Student: The target is the antitoxin VapB30 from Mycobacterium tuberculosis: MALSIKHPEADRLARALAARTGETLTEAVVTALRERLARETGRARVVPLRDELAAIRHRCAALPVVDNRSAEAILGYDERGLPA

The starting minibinder is: QSLREAIQKKLLQLENIAIFAALGGESEKAIKPSPEGRMAIKAVKKLGIKEALESAKKMLRDIVENDLKASKEIKEELIKEFNKLIDRAYEKAQ

In silico complex, binder last:
């Protein structure tokens, strides 16, 4: 069973993508669909986790701050972009 | 910057580390463009998922224990709940 899409814009986008990536037309379409599906699946998977993490951040925001160390010490950037 | 703003930026970085790790350290476009998101992506790519998540646990504990005023019980609850979410992020990364 093969997919058939007769749409001028879909044709144009698929050909432009294939030309840019060096893929065949079919490869470009399959890769694009796979990536789109992965993104939608990933968004659905992480929505509950994202909400629960945000709740912890908000609970912390409600607490008094101790003047123990400087803002820069708290942020602690290094070359890796990680807090120190 | 105020101390409160610095703490919120740090927490947002940790949040984005967990989310990007849960996506398998892939799908950068699923992370909203922001300095905190870019730093999270960078951290996970440089350290790998497991080490980045363990670093996030350590940093949250450091903030809660040293920069916020709360009872010992509230601090332990926050840390415990965050660590559970990090463990869940690691499970999703598998």
């Amino acid at each position: 069973m093969a997919l058939s899409i007769k749409h001028p814009e879909a044709d144009r986008l698929a050909r432009a993508l294939a030309a840019r990536t060096g893929e065949t037309l079919t490869e470009a379409v399959v890769t694009a669909l796979r990536e789109r599906l992965a993104r939608e699946t990933g968004r659905a998977r992480v929505v509950p986790l994202r909400d629960e993490l945000a709740a912890i951040r908000h609970r912390c925001a409600a607490l008094p701050v101790v003047d123990n160390r400087s803002a820069e010490a708290i942020l602690g950037y290094d070359e890796r972009g990680l807090p120190a | 910057q105020s101390l409160r703003e610095a703490i919120q930026k740090k927490l947002l970085q940790l949040e984005n580390i967990a989310i990007f790790a849960a996506l398998g350290g892939e799908s950068e476009k699923a992370i909203k463009p922001s300095p905190e998101g870019r730093m999270a992506i960078k951290a996970v790519k440089k350290l790998g998922i497991k080490e980045a998540l363990e670093s996030a646990k350590k940093m949250l504990r450091d903030i809660v224990e040293n920069d916020l005023k709360a009872s010992k019980e509230i601090k332990e609850e926050l840390i415990k709940e965050f660590n559970k979410l990090i463990d869940r992020a690691y499970e999703k990364a598998q």

How does it sit on the target?

Tutor: The structures and binding outcomes here are all computed predictions, with nothing measured. The binder has four helices. The first and fourth lay I19, F82 and L85 against a hydrophobic stripe on a target helix, formed by L49, L53 and I56. The target continues as an extended loop, whose P64 and V66 pair backbone to backbone with binder K69 and D67. Target I74 and L75 then rest against the first helix, and the target's tail lies across the second and third.

Student: Does K92L favour binding or disfavour it?

Tutor: Neither, the prediction suggests. Near the end of the binder's fourth helix, K92 hydrogen-bonds with target R45 but also brings two positive charges together. Leucine simply rests against R45, so relieving the repulsion may offset losing the hydrogen bonds. The starting design remains the parent, the design that mutants are built on and compared with.

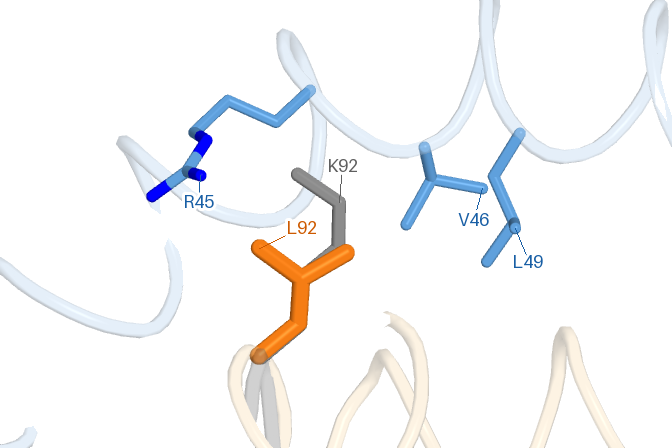
K92L near target R45, V46 and L49, with the old binder laid onto the new pose, the old side chain gray, the new one orange and target residues blue. These views use one predicted model apiece and draw its polar contacts as dashes; the description keeps to bonds found in a majority of the models.

Student: Is I63E an improvement or a regression over the parent?

Tutor: A large regression in predicted binding, so it is dropped. I63, in the binder's third helix, only grazes target R69. Glutamate forms a salt bridge with that arginine, but binder I19 loses target V46 and L49, and binder L3 loses target V65. Perhaps the isoleucine supports the binder's own packing, and a charge there costs more than the bridge repays.

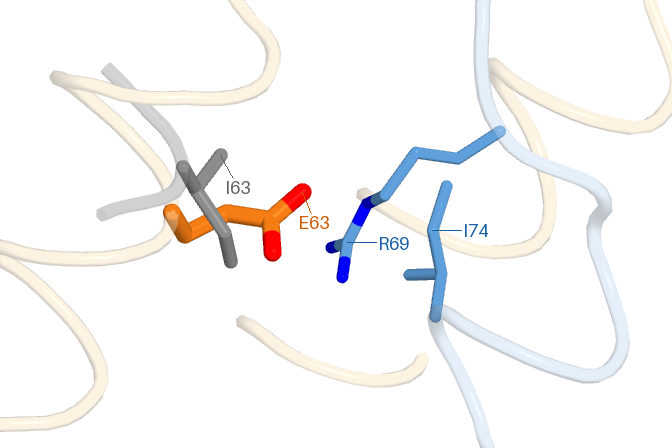
I63E beside target R69 and I74.

Student: Suppose K46D/D67Y/L68F/K92L were present. Would this be a poorer binder?

Tutor: No, it is predicted to be about as good, and the parent stays. Binder Y67 keeps the backbone pairing and trades a salt bridge with target R69 for contact with A73. Binder F68 reaches target V65, and L92 again leans on target R45. However, D46 in the second helix sits near the like-charged target E79. Gains and losses may cancel.

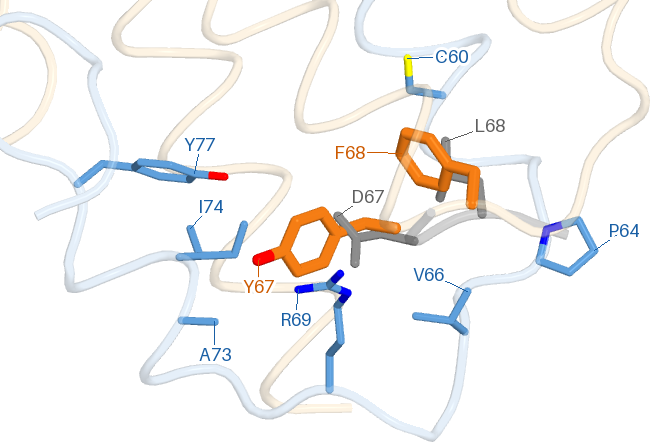
D67Y and L68F among target C60, V66, R69, A73 and I74.

Student: And S27D/K92L: good idea or bad idea for binding?

Tutor: Good idea, as predicted affinity rises. S27, in a binder loop, has no lasting target contact, whereas aspartate forms a salt bridge with target R43, which binder A30 now also meets. Binder L92 only brushes the target. Since K92L alone is neutral, the new bridge is the likelier cause. This mutant becomes the parent, with both mutations kept.

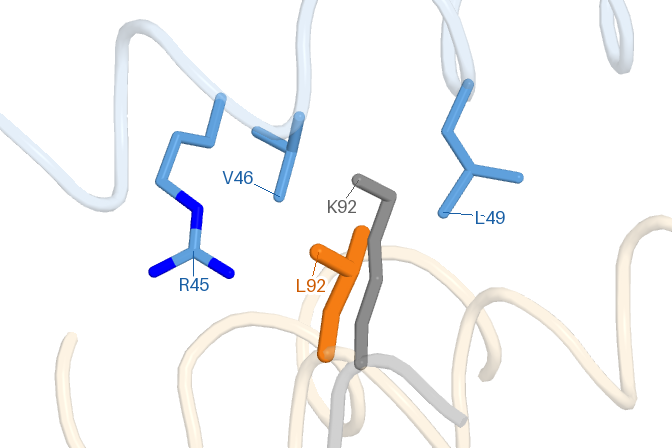
K92L with target R45, V46 and L49.

Student: I only have budget for mutants that improve binding. Does Q1M/Q13I/K32P/L60F qualify?

Tutor: It qualifies; computed binding goes up. None of the four old residues holds a steady target contact. Now M1 at the binder's tip meets target L75, I13 in the first helix meets target P83, and F60 in the third reaches target I56 and C60. P32, in a binder loop, merely skims target R50. Covering more hydrophobic surface plausibly helps, though no single mutation can take the credit. All four pass into the new parent.

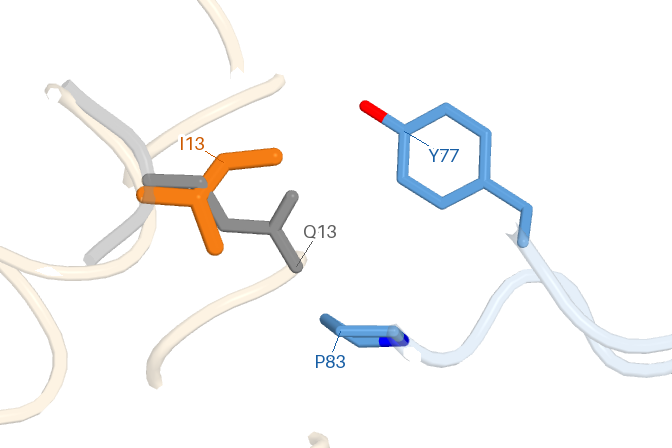
Q13I near target Y77 and P83.

Student: Summarise the binding consequence of R4Y.

Tutor: Reduced binding is predicted, so the parent keeps arginine. From the first helix, R4 hydrogen-bonds to the backbone of target A61 and L63, where a target helix ends. Tyrosine preserves the contact with target V65 but makes neither bond. Helix ends expose carbonyl oxygens, which probably suit arginine's positive charge and multiple donors.

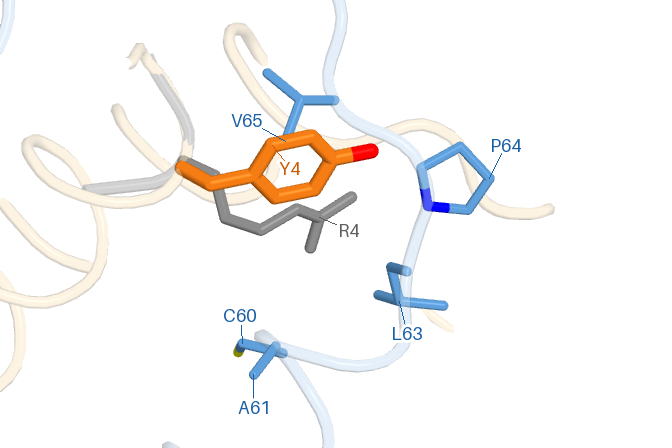
R4Y beside target A61, L63 and V65.

Student: Does A43V favour binding or disfavour it?

Tutor: Neither, as modelled. In the binder's second helix, alanine touches target P83, while valine touches target Y77 and G81 instead. The tail seems to accommodate the larger side chain by exchanging contacts, and the parent is unchanged.

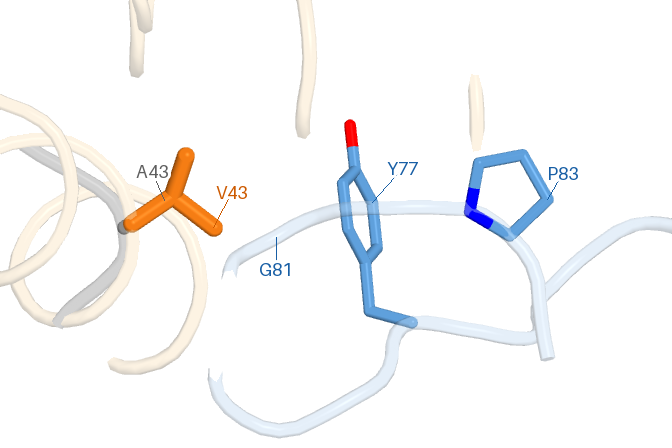
A43V with target Y77, G81 and P83.

Student: Is R4W/A22I an improvement or a regression?

Tutor: A predicted regression, and neither is kept. Tryptophan retains the hydrogen bond to target A61 but loses the one to L63. Further along the first helix, I22 settles against target V46 and L49, which alanine hardly reaches. Given R4Y, losing the arginine is the likelier problem, although the two mutations are not separated.

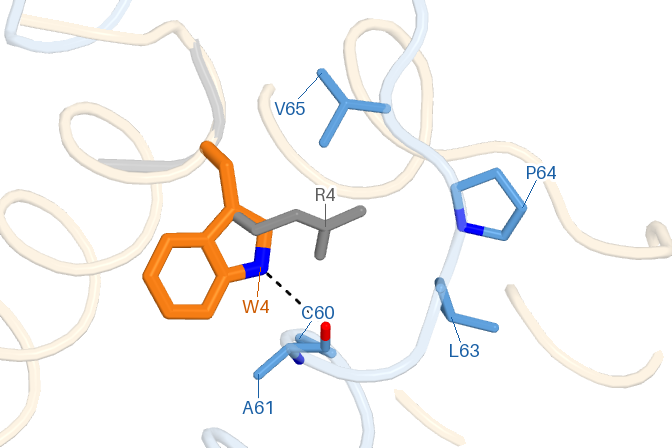
R4W beside target A61, L63 and V65.

Student: Suppose L92Q were present. Would binding be poorer?

Tutor: No, it is expected to be about as good. Glutamine lies against target R45, which leucine only brushes. Together with K92L, this suggests that binder position 92 cares little which of these side chains it carries. Leucine stays.

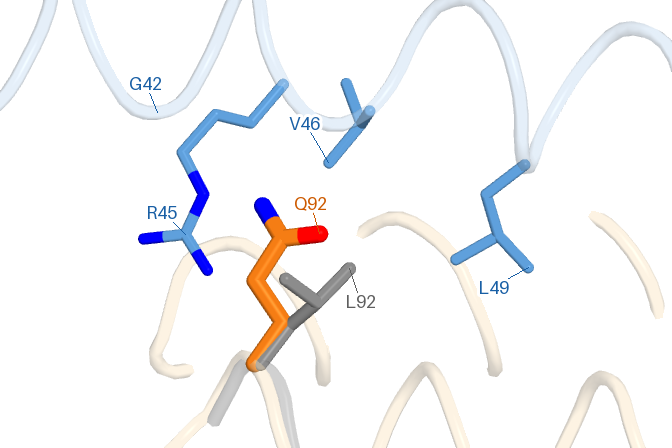
L92Q near target G42, R45, V46 and L49.

Student: M1Y: good idea or bad idea?

Tutor: Neither, really. Predicted binding holds steady. Tyrosine covers target L75 as methionine does, and adds target A71. A chain end is often mobile, which may make extra contact there worth little. The parent keeps M1.

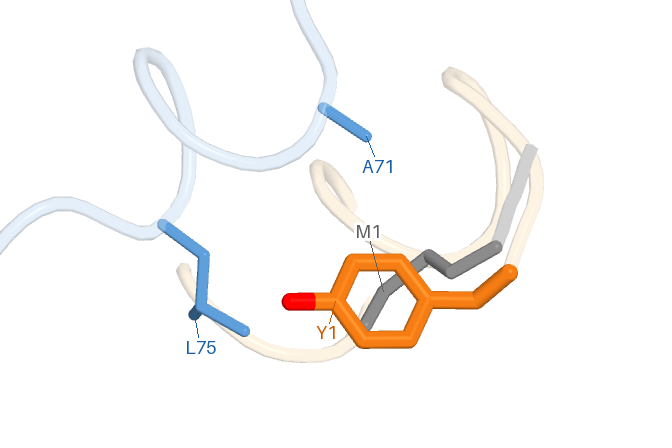
M1Y with target A71 and L75.

Student: Does K10T/E15M earn a place in my budget?

Tutor: It doesn't; predicted binding goes down, so the parent stands. Both sit in the first helix. K10 hydrogen-bonds to the backbone of target L75, whereas the shorter threonine just touches target I74. Methionine keeps E15's contacts with target L53 and A54 but cannot form its salt bridge with R57. Binder L3 also loses several contacts. The missing polar links may matter, but the blame cannot be divided.

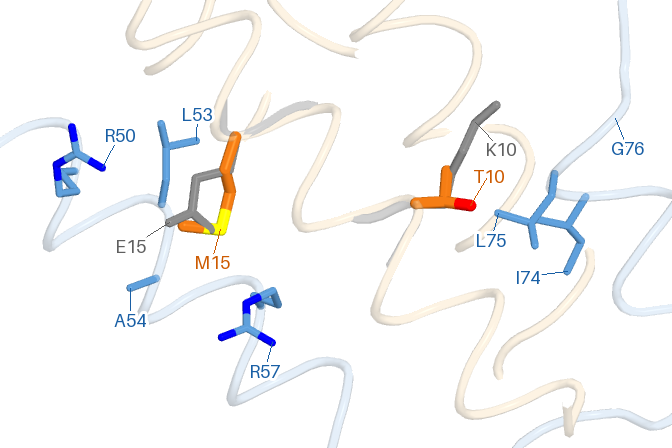
E15M and K10T among target L53, A54, R57, I74 and L75.

Student: Sum up what Q8M does to binding.

Tutor: It leaves predicted binding unaltered. In the first helix, Q8 touches target A61 and hydrogen-bonds to the backbone of target R57. Methionine exchanges that bond for packing against target C60, apparently an even trade. Q8 remains.

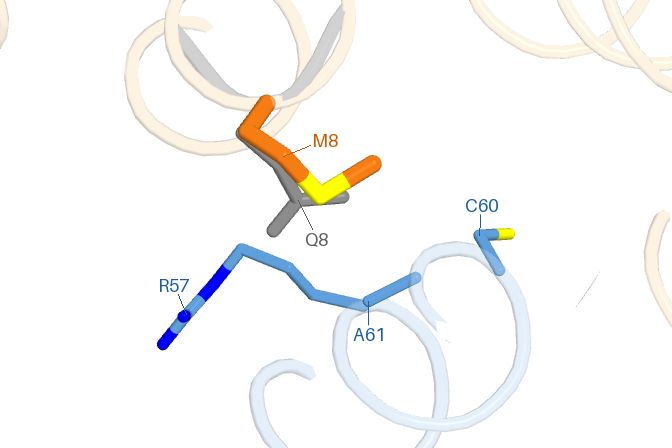
Q8M beside target R57, C60 and A61.

Student: Does A43Y/D67Y/K69W/E77D favour binding or disfavour it?

Tutor: It disfavours it in the prediction, and none is carried forward. Binder Y43 gains a hydrogen bond to the backbone of target P83. W69, in a binder loop, keeps the same contacts with target P64, and D77 in the fourth helix still bridges to target R59. However, binder Y67 forfeits the salt bridge with target R69, and binder L3 loses target D67, S70 and A71. D67Y also appears in a neutral mutant, so it is not clearly the cause.

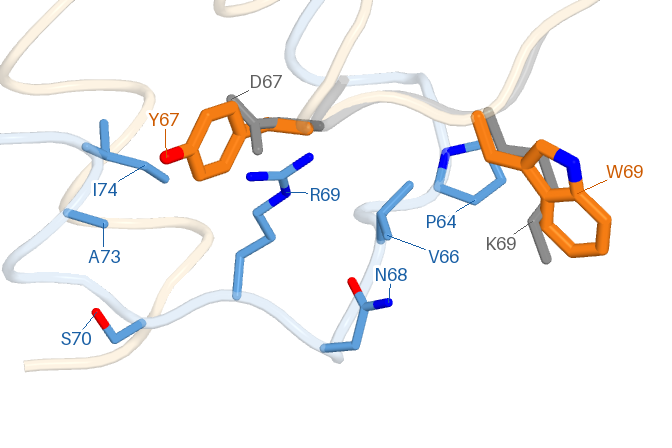
D67Y and K69W along target P64, V66, R69 and I74.

Student: Is I19Y/L68W an improvement or a regression over the parent?

Tutor: A regression in computed binding, so both are set aside. Binder I19 fits among target V46, L49, R50 and L53. Tyrosine hydrogen-bonds to R50 but loses both leucines. In the loop after the third helix, W68 adds target V65 to leucine's contacts with C60 and L63. A poorer fit on the hydrophobic stripe is plausible, though tryptophan's bulk could also contribute.

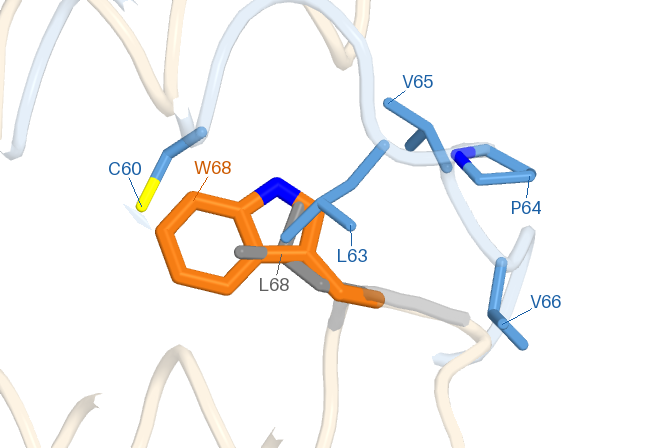
L68W among target C60, L63 and V65.

Student: Suppose D67Y/K69D/E81L/L92K were present. Would this be a poorer binder?

Tutor: Yes, a poorer one is predicted, and the parent holds. The backbone pairing survives at binder positions 67 and 69. But Y67 loses the salt bridge with target R69, L81 in the fourth helix loses one with target R59, and K92 returns a positive charge beside target R45. Together they probably match this arginine-rich surface less well.

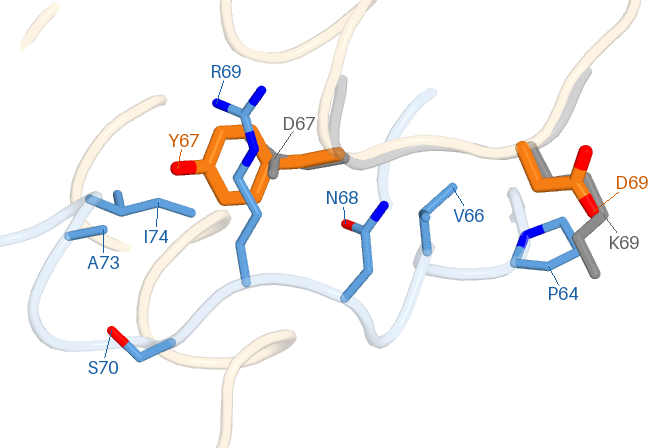
D67Y and K69D along target P64, V66, R69 and I74.

Student: What about E15Q, good idea or bad?

Tutor: Neither; modelled binding is level, so E15 stays. Glutamine replaces the salt bridge to target R57 with a hydrogen bond, and keeps contact with target L53 though not A54. The charge here thus looks dispensable, and its loss alone is unlikely to explain K10T/E15M.

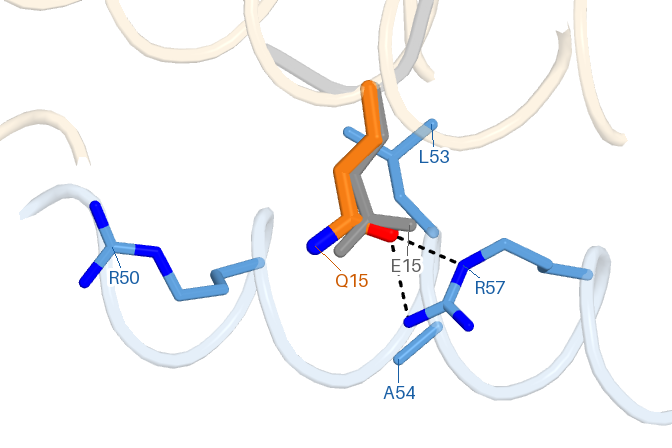
E15Q near target L53, A54 and R57.

Student: Does K46E qualify for my budget?

Tutor: It qualifies; predicted binding goes up slightly, and it becomes the parent. In the second helix, lysine and glutamate both lie against target L82, so the contacts don't explain the gain.

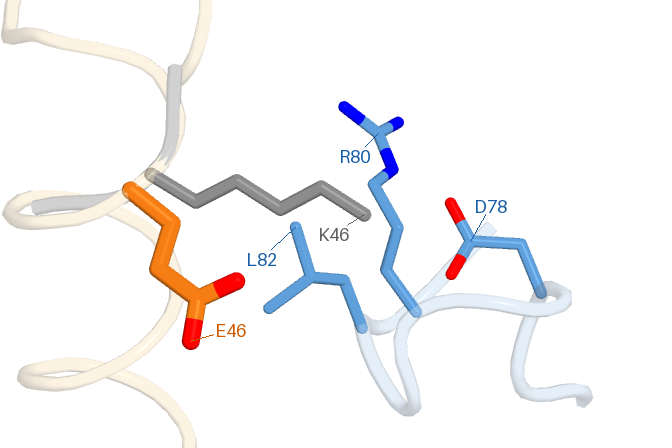
K46E beside target D78, R80 and L82.

Student: Which design comes out best overall?

Tutor: The one carrying Q1M/Q13I/S27D/K32P/K46E/L60F/K92L, which is predicted to bind far better than the start: MSLREAIQKKLLILENIAIFAALGGEDEKAIPPSPEGRMAIKAVKELGIKEALESAKKMFRDIVENDLKASKEIKEELIKEFNKLIDRAYELAQ

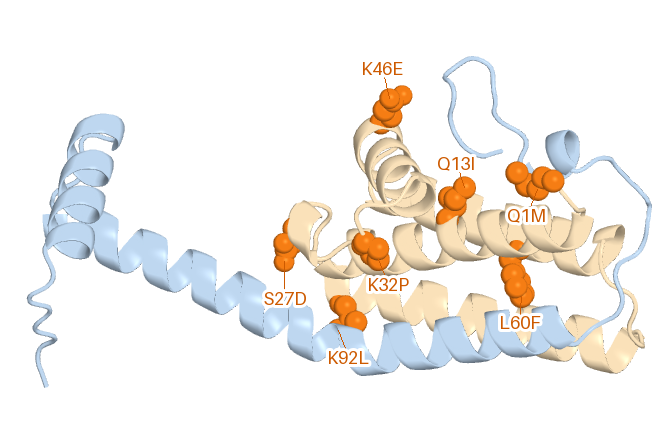
The whole final complex, with the target pale blue, the binder pale orange and side chains that differ from the start as orange spheres.

Student: So what does this target want from a binder?

Tutor: The predictions favour broad hydrophobic coverage. Binder I19, F60, F82 and L85 cover the target helix from V46 to C60. Binder L3, I7 and L68 hold the following loop, M1 meets target L75, and binder I13, M39, L47 and M59 receive the tail.

Around that, they favour arginine at binder position 4 for the target's exposed backbone, and acidic residues at 27, 67, 77 and 81 facing target R43, R69 and R59, though the evidence for those acids comes from combined mutations. Glutamate is slightly preferred to lysine at 46, while binder positions 1, 8, 15, 43 and 92 each tolerate a substitution.

They argue against glutamate at binder position 63 above all, and against aromatics at 4. More tentatively, they discourage shortening K10, enlarging I19 and L68 together, or removing several salt bridges at once. A new contact is not enough if the design gives up its fit elsewhere.